Biochemist: The site on this spore coat protein from an unclassified Clostridium is helical and mixes hydrophobic side chains with polar and charged ones. How does a nanobody cover the greasy parts without stranding the polar groups?

The target sequence is MSNEIAPQEAFGTHELISFKNVCLTKSVTMSPLISDQGLKAILEENINTEKRQITELKGLIEKAAACAASK

The starting nanobody is QVQLVESGGGLVQAGGSLRLSCAASGNIYDDNFVGWYRQTPGSQRELVATIQDFLSYDAGNTNYVDSVKGRFTISGDNAKNTVYLQMSSLKPEDTAVYYCNLIDIDEDYPSIYFYWGQGTQVTVSS

Predicted structure:
Amino acid sequence: MSNEIAPQEAFGTHELISFKNVCLTKSVTMSPLISDQGLKAILEENINTEKRQITELKGLIEKAAACAASK
Amino acid sequence: QVQLVESGGGLVQAGGSLRLSCAASGNIYDDNFVGWYRQTPGSQRELVATIQDFLSYDAGNTNYVDSVKGRFTISGDNAKNTVYLQMSSLKPEDTAVYYCNLIDIDEDYPSIYFYWGQGTQVTVSS
């Protein structure tokens, strides 16, 4: 049995990816303006976390689609 | 290791156009952000426009601050490792030093590298 994401779940996951990418972009574009090194380090950790989560969500959708297509 | 060189600034009358270039030397990861920022004396540097993953032929999510939407366009040329800011319908309030910033992301070991250019002056006369 293939792992398939229901259409509504795929749409919701795509919306979440879009939202997280907006947040990532804001963090990334703000970081060069921060002079406090402690705050900058926190922001960099957040950037790495957001980037990883976006990659994982994209991978989940792509794996499910690939399984469905191989039928 | 990565160096950024801005060019294309100058003096222009209101309503005119300029194209700024940000040429990067060195190797850049595919996962990157390039932003144009500007600063007037006595103010904080502010974001103008960004492009995500400018080395990708198909992906280049762009964002603009409201004050420049419809007038400025950010784009990339991966063959030249260069990001452009095309500025049209320039206004006196666009007068500033424009800086290019690169944020380069190594996903294998989550390291983030920040680079600034030296800046290029844009002056818009009324």

Structural biologist: Numbering each chain sequentially, with no antibody scheme, the binder's CDR1, CDR2 and framework meet the target from Asn21 to Leu33, CDR3 reaches across to Glu44, Ile47 and Asn48, and both CDR1 and CDR3 touch Lys51. All structures and binding effects here are computed and await experimental testing.

Biochemist: Could P110A+S111A give the binder a tighter hold?

Structural biologist: Yes, a tighter hold is predicted. In CDR3, Ala110 keeps proline's backbone hydrogen bond to target Asn48 and adds packing there, while Ala111 grazes Asn48, where serine had no steady contact. Binder Glu107 also gains packing and a hydrogen bond with target Thr55. The loop may settle more comfortably, though neither substitution is isolated. Both carry forward.

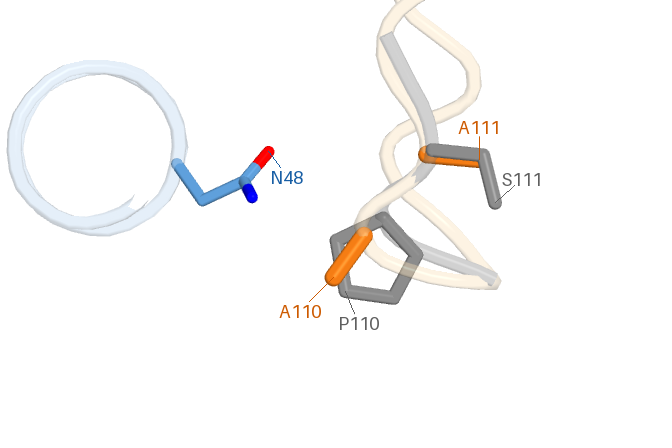
P110A+S111A beside target Asn48, with old side chains gray, new ones orange and target residues blue. Only one of the repeated predictions is pictured each time, with dashes for its possible hydrogen bonds; only those that persist from model to model count as bonds in the text.

Biochemist: Does the N101D+I103L variant lose affinity?

Structural biologist: Yes, predicted affinity falls. In CDR3, Asn101 packs against target Pro32, and Ile103 against Val28 and Pro32. The variant has no reliable pose, so its contacts are unknown. A charge beside this nonpolar patch could be costly, as could leucine's different branching.

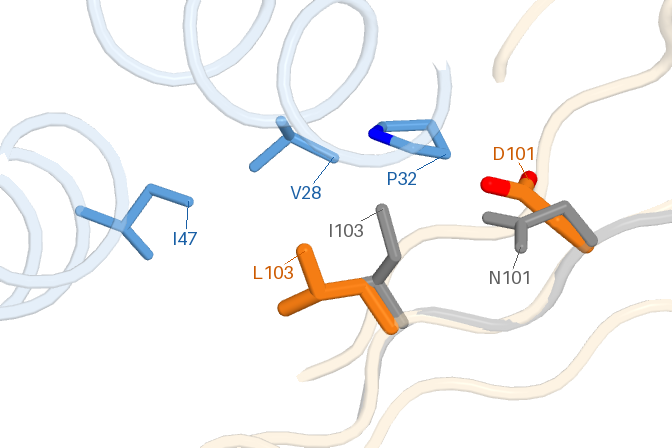
N101D+I103L with target Val28, Pro32 and Ile47.

Biochemist: Does E107N make the binder stick better?

Structural biologist: No, modelled binding worsens. Glu107 in CDR3 packs and hydrogen-bonds with target Thr55, whereas the shorter, neutral asparagine only brushes target Lys51. Binder Ala110 and Ile112 also lose their packing on target Asn48. In this version of the loop, asparagine apparently finds no replacement partner.

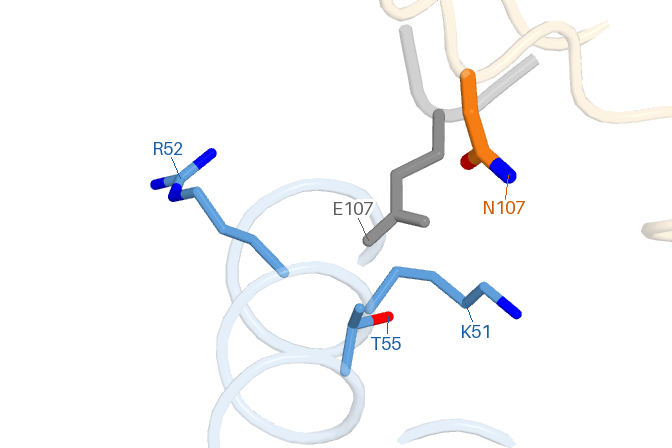
E107N with target Lys51, Arg52 and Thr55.

Biochemist: Could Y109G+A110P tighten the hold?

Structural biologist: No, the computed hold is looser. In CDR3, Tyr109 has no steady target contact, while Ala110 packs and hydrogen-bonds with target Asn48. The variant cannot be placed confidently. Restoring proline may undo the earlier gain, or glycine may make the loop too flexible.

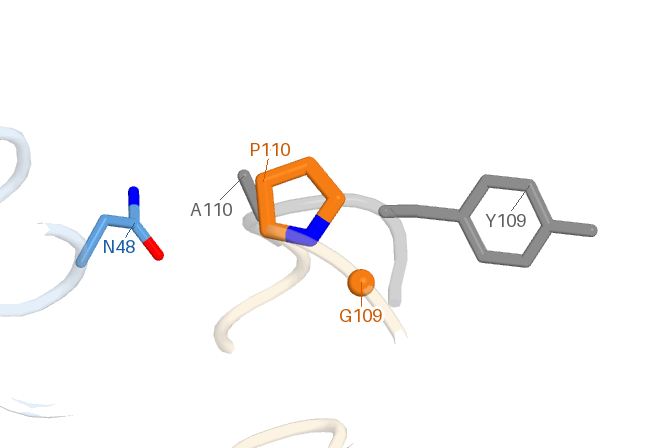
Y109G+A110P near target Asn48.

Biochemist: Does D31L+F33M+I103P+E107N cost affinity?

Structural biologist: Yes, a great deal is predicted to be lost. In CDR1, Asp31 forms a salt bridge with target Lys51, and Phe33 covers target Leu24, Thr25 and Val28. Both are replaced, along with the CDR3 residues touching target Val28, Pro32 and Thr55. Leucine cannot pair with a charge and proline constrains the backbone, but no dependable pose emerges and blame cannot be divided.

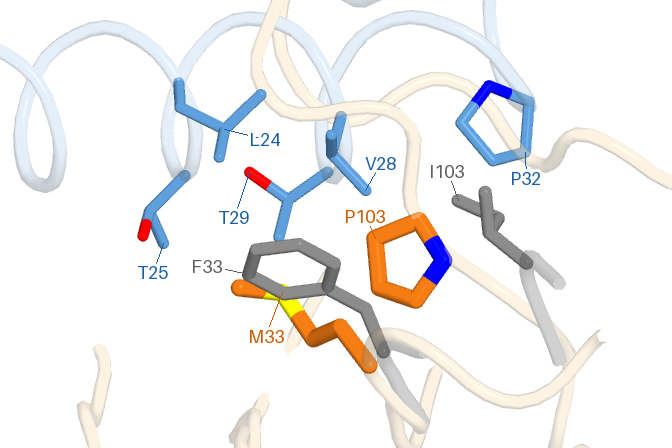
F33M and I103P, laid onto the earlier design's pose, with target Leu24, Thr25, Val28, Thr29 and Pro32.

Biochemist: Does Q52R improve binding?

Structural biologist: No, predicted binding is far worse. Gln52 in CDR2 hydrogen-bonds to target Asn21, and the arginine variant has no trustworthy pose. Glutamine's neutral amide can both donate and accept hydrogen bonds, so a longer, charged donor may fit that partner poorly.

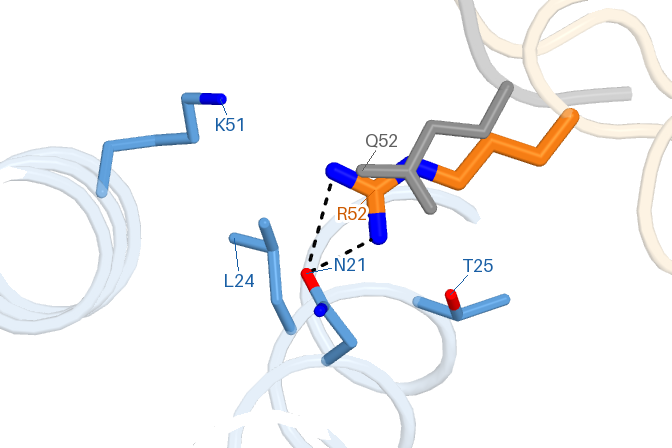
Q52R with target Asn21, Leu24, Thr25 and Lys51.

Biochemist: Could F33I+T50Q+A110G+F114D strengthen the grip?

Structural biologist: No, the modelled grip is much weaker. Besides binder Phe33 and Ala110, this replaces CDR2's Thr50, which rests on target Thr29, and CDR3's Phe114, which lies against target Ser31, Pro32 and Glu44. The new placement is uncertain. Removing both aromatic rings and putting an acid near Glu44 are plausible costs, though neither is isolated.

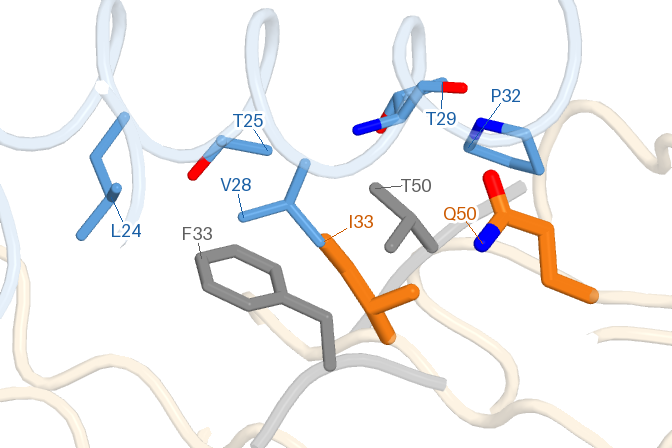
F33I and T50Q with target Leu24, Thr25, Val28, Thr29 and Pro32.

Biochemist: Does the I112F variant lose affinity?

Structural biologist: Yes, computed affinity drops. Ile112 in CDR3 packs against target Glu44, Ile47 and Asn48, and phenylalanine gives up Glu44. Framework Trp116 gains target Leu33, but binder Gln52 loses its bond to Asn21, binder Asp31 its packing on Lys51, and binder Phe33 its packing on Thr25. Such distant losses suggest that the bulky ring shifts the whole binder.

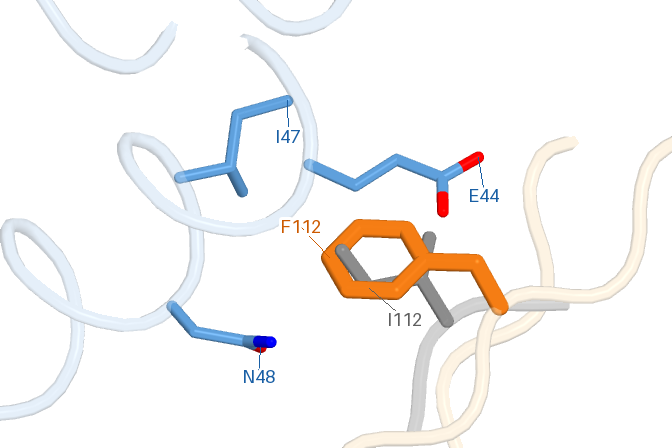
I112F with target Glu44, Ile47 and Asn48.

Biochemist: Does A111Y help the binder stick?

Structural biologist: No, binding is expected to worsen. Ala111 in CDR3 only skims target Asn48, and the tyrosine variant yields no convincing pose. The contacts do not explain this, although a large ring might disturb the loop's shape.

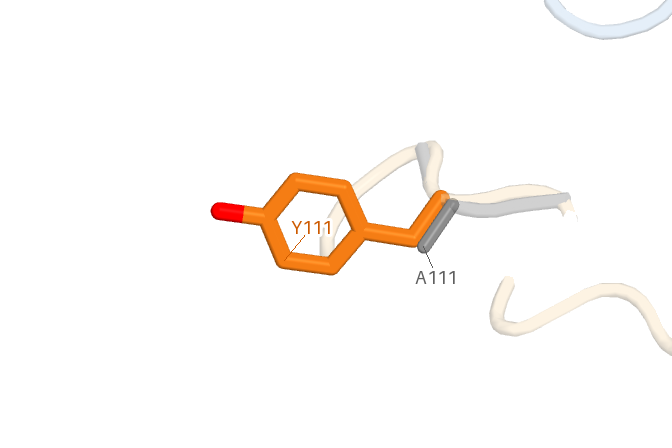
A111Y, with no target residue close enough to be drawn.

Biochemist: Could Q52T+S56T give a firmer hold?

Structural biologist: No, the predicted hold loosens, and the pose is unresolved. Both sit in CDR2, where Ser56 has no steady target contact. Threonine may be too short to preserve the bond from binder Gln52 to target Asn21. Together with the arginine result, that suggests glutamine's reach matters, though S56T could contribute.

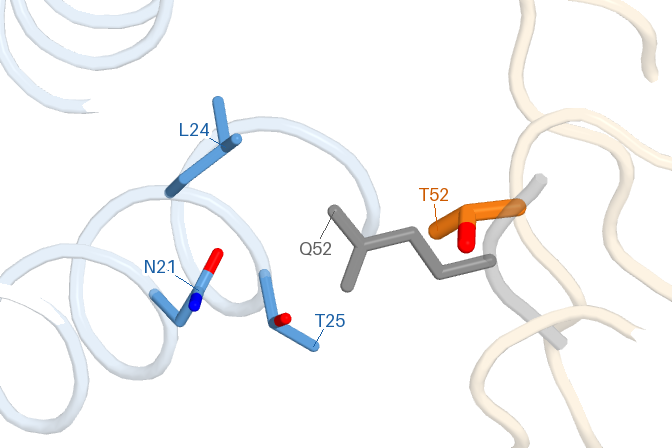
Q52T with target Asn21, Leu24 and Thr25.

Biochemist: Does I103T sacrifice affinity?

Structural biologist: No, it gains predicted affinity. This CDR3 residue keeps its packing on target Val28 but lets go of Pro32, so the contacts alone do not explain the gain. Threonine retains isoleucine's branching near the backbone while being smaller and more polar, which may suit the space. It joins the best design so far.

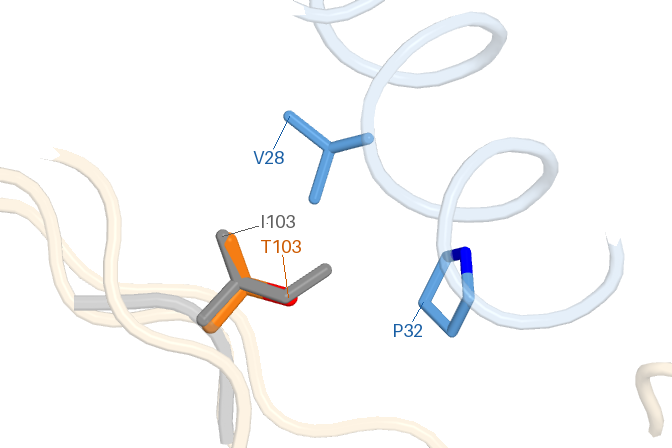
I103T with target Val28 and Pro32.

Biochemist: Does F33E+A110E make it bind better?

Structural biologist: No, computed binding is far worse, with no credible pose. One acid replaces the CDR1 ring covering target Leu24, Thr25 and Val28, and the other replaces the CDR3 alanine at target Asn48. Burying a carboxylate against leucine and valine is probably expensive, but the two substitutions are not separated.

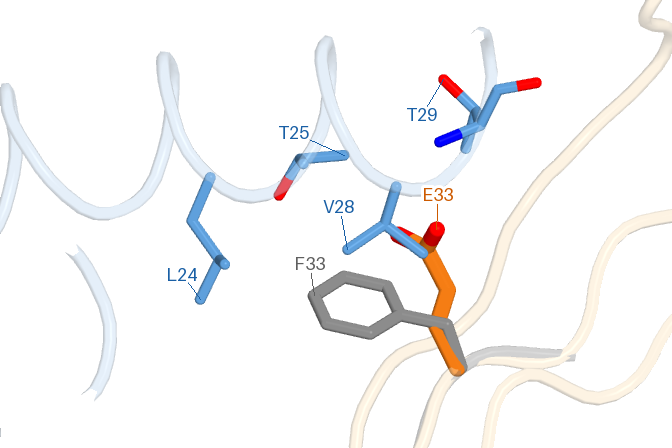
F33E, laid onto the earlier design's pose, with target Leu24, Thr25, Val28 and Thr29.

Biochemist: Could I105V tighten the hold?

Structural biologist: No, a much looser hold is predicted. Ile105 in CDR3 makes only glancing contact with target Ile47 and Lys51, and the valine variant has no reliable placement. Those contacts hardly explain such a penalty for one methylene group. Perhaps isoleucine supports the loop itself.

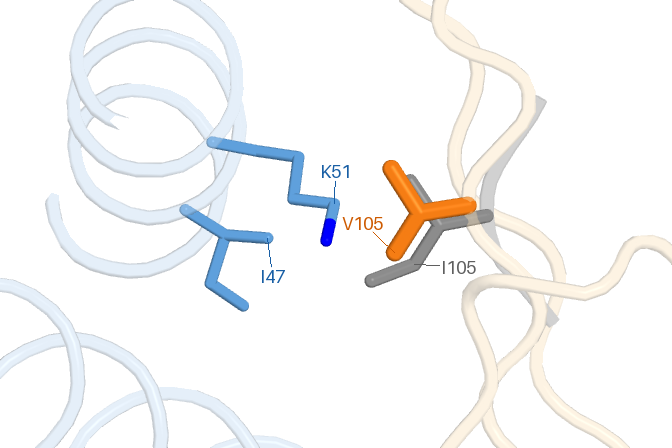
I105V with target Ile47 and Lys51.

Biochemist: Does the T50E variant lose affinity?

Structural biologist: Yes, the modelled loss is large. Thr50 in CDR2 packs against target Thr29, as does framework Leu47, and the glutamate variant cannot be positioned with confidence. A longer, charged side chain probably fits this close contact badly. The earlier glutamine variant is consistent with a size limit, though it carries other substitutions.

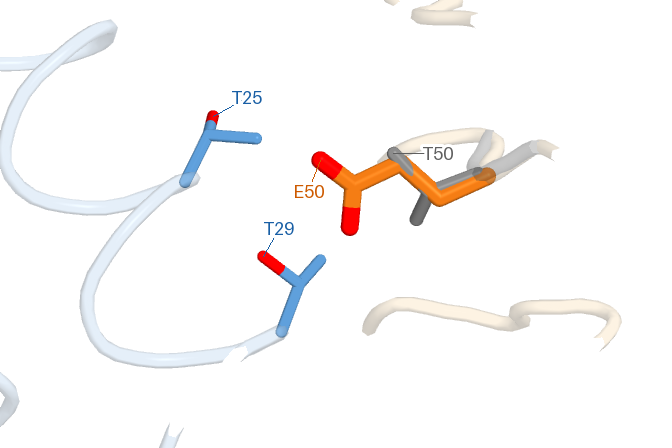
T50E, laid onto the earlier design's pose, with target Thr25 and Thr29.

Biochemist: Does A110V+F114L improve binding?

Structural biologist: No, predicted binding declines. In CDR3, Val110 only brushes target Asn48, losing alanine's packing and backbone hydrogen bond. Leu114 keeps target Pro32 but not the ring's contacts with Ser31 and Glu44. Binder Glu107 also stops packing on target Lys51 and Thr55. Leucine may cover too little surface, or valine may displace the loop.

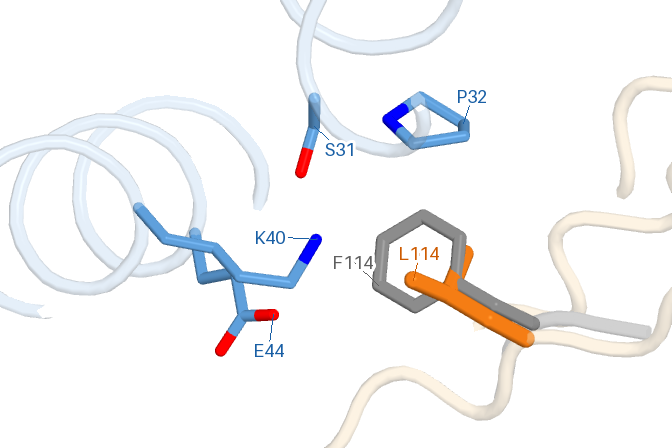
F114L with target Ser31, Pro32, Lys40 and Glu44.

Biochemist: Could Y29S+E107N+I112V+F114Y give a tighter hold?

Structural biologist: Yes, the computed hold is tighter. In CDR3, Tyr114 keeps phenylalanine's packing, extends it to target Lys40, and hydrogen-bonds to target Ser31 and Glu44, as an added hydroxyl allows. Asn107 gives up target Thr55 but hydrogen-bonds to the Asn48 side chain and the backbone of Asn48 and Arg52, while packing on Lys51 and Arg52. Val112 keeps target Glu44 and Ile47 but releases Asn48, and binder Ile105 now packs against target Ile47 and Lys51. Position 29 in CDR1 has no steady contact before or after.

Since E107N alone is unfavorable in an earlier design, its effect seems to depend on its neighbors. Perhaps the smaller valine lets the loop approach differently. No substitution can take sole credit, and all four carry forward.

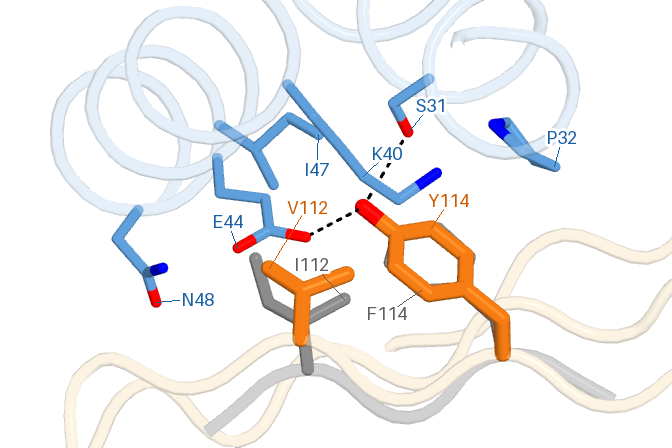
F114Y and I112V with target Ser31, Pro32, Lys40, Glu44, Ile47 and Asn48.

Biochemist: Does D31Y+N101W cost affinity?

Structural biologist: Yes, predicted affinity falls sharply. Tyr31 in CDR1 still packs on target Lys51 but cannot form the salt bridge, which binder Asp53 now supplies. Trp101 in CDR3 contacts target Val28 and Thr29 instead of Pro32. Framework Arg45 loses target Leu33, and binder Asn107 loses its bonds to the target's Asn48 side chain and Arg52 backbone. The added bulk may push the binder out of register.

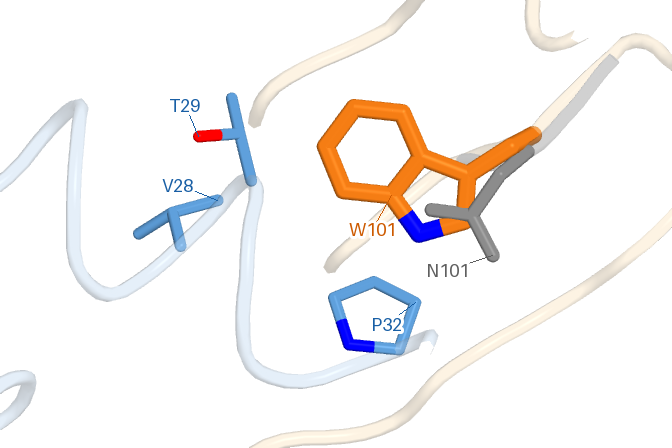
N101W with target Val28, Thr29 and Pro32.

Biochemist: Does S56T+Y57D make the binder stick better?

Structural biologist: No, modelled binding stays roughly where it is. Neither CDR2 position touches the target steadily before or after, which probably explains the tolerance. The pair is not kept.

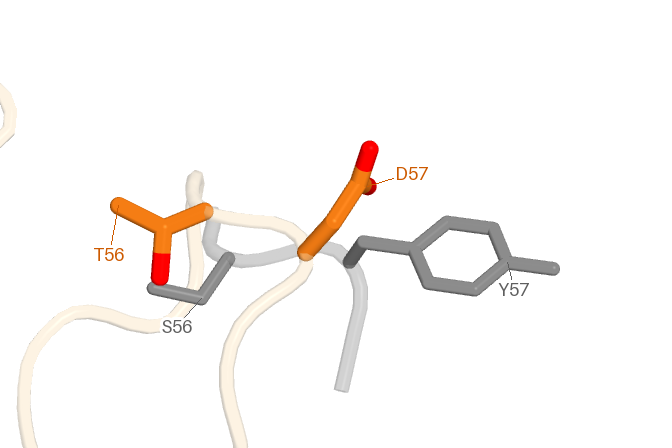
S56T+Y57D, with no target residue close enough to be drawn.

Biochemist: Which design is best overall?

Structural biologist: The one carrying Y29S+I103T+E107N+P110A+S111A+I112V+F114Y. It is predicted to bind far better than the start, although confidence in its interface is only moderate.

Its sequence is QVQLVESGGGLVQAGGSLRLSCAASGNISDDNFVGWYRQTPGSQRELVATIQDFLSYDAGNTNYVDSVKGRFTISGDNAKNTVYLQMSSLKPEDTAVYYCNLTDIDNDYAAVYYYWGQGTQVTVSS

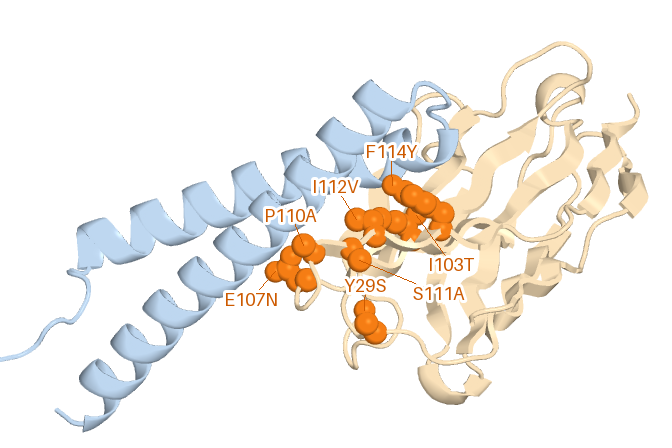
The whole final complex, with the target pale blue, the binder pale orange and side chains that differ from the start as orange spheres.

Biochemist: What does this target want from a binder?

Structural biologist: The predictions favor an aromatic ring at binder position 33 over target Leu24, Thr25 and Val28, a compact threonine at 50 against target Thr29, glutamine at 52 reaching target Asn21, and an acid at 31 paired with target Lys51. Framework Tyr37, Arg45, Leu47 and Trp116 cover target Thr29, Pro32 and Leu33, though none is varied here.

In CDR3, they favor modest side chains at 101 and 103 against target Pro32 and Val28, isoleucine at 105, and alanines at 110 and 111. Asn107, Val112 and Tyr114 are favored as a set, combining packing with hydrogen bonds around target Ser31, Glu44 and Asn48. They disfavor large rings at binder positions 101, 111 and 112, shortening 105, replacing 52, and acids against the target's Leu24 to Pro32 stretch, with the caveat that several of these lessons rest on combined substitutions.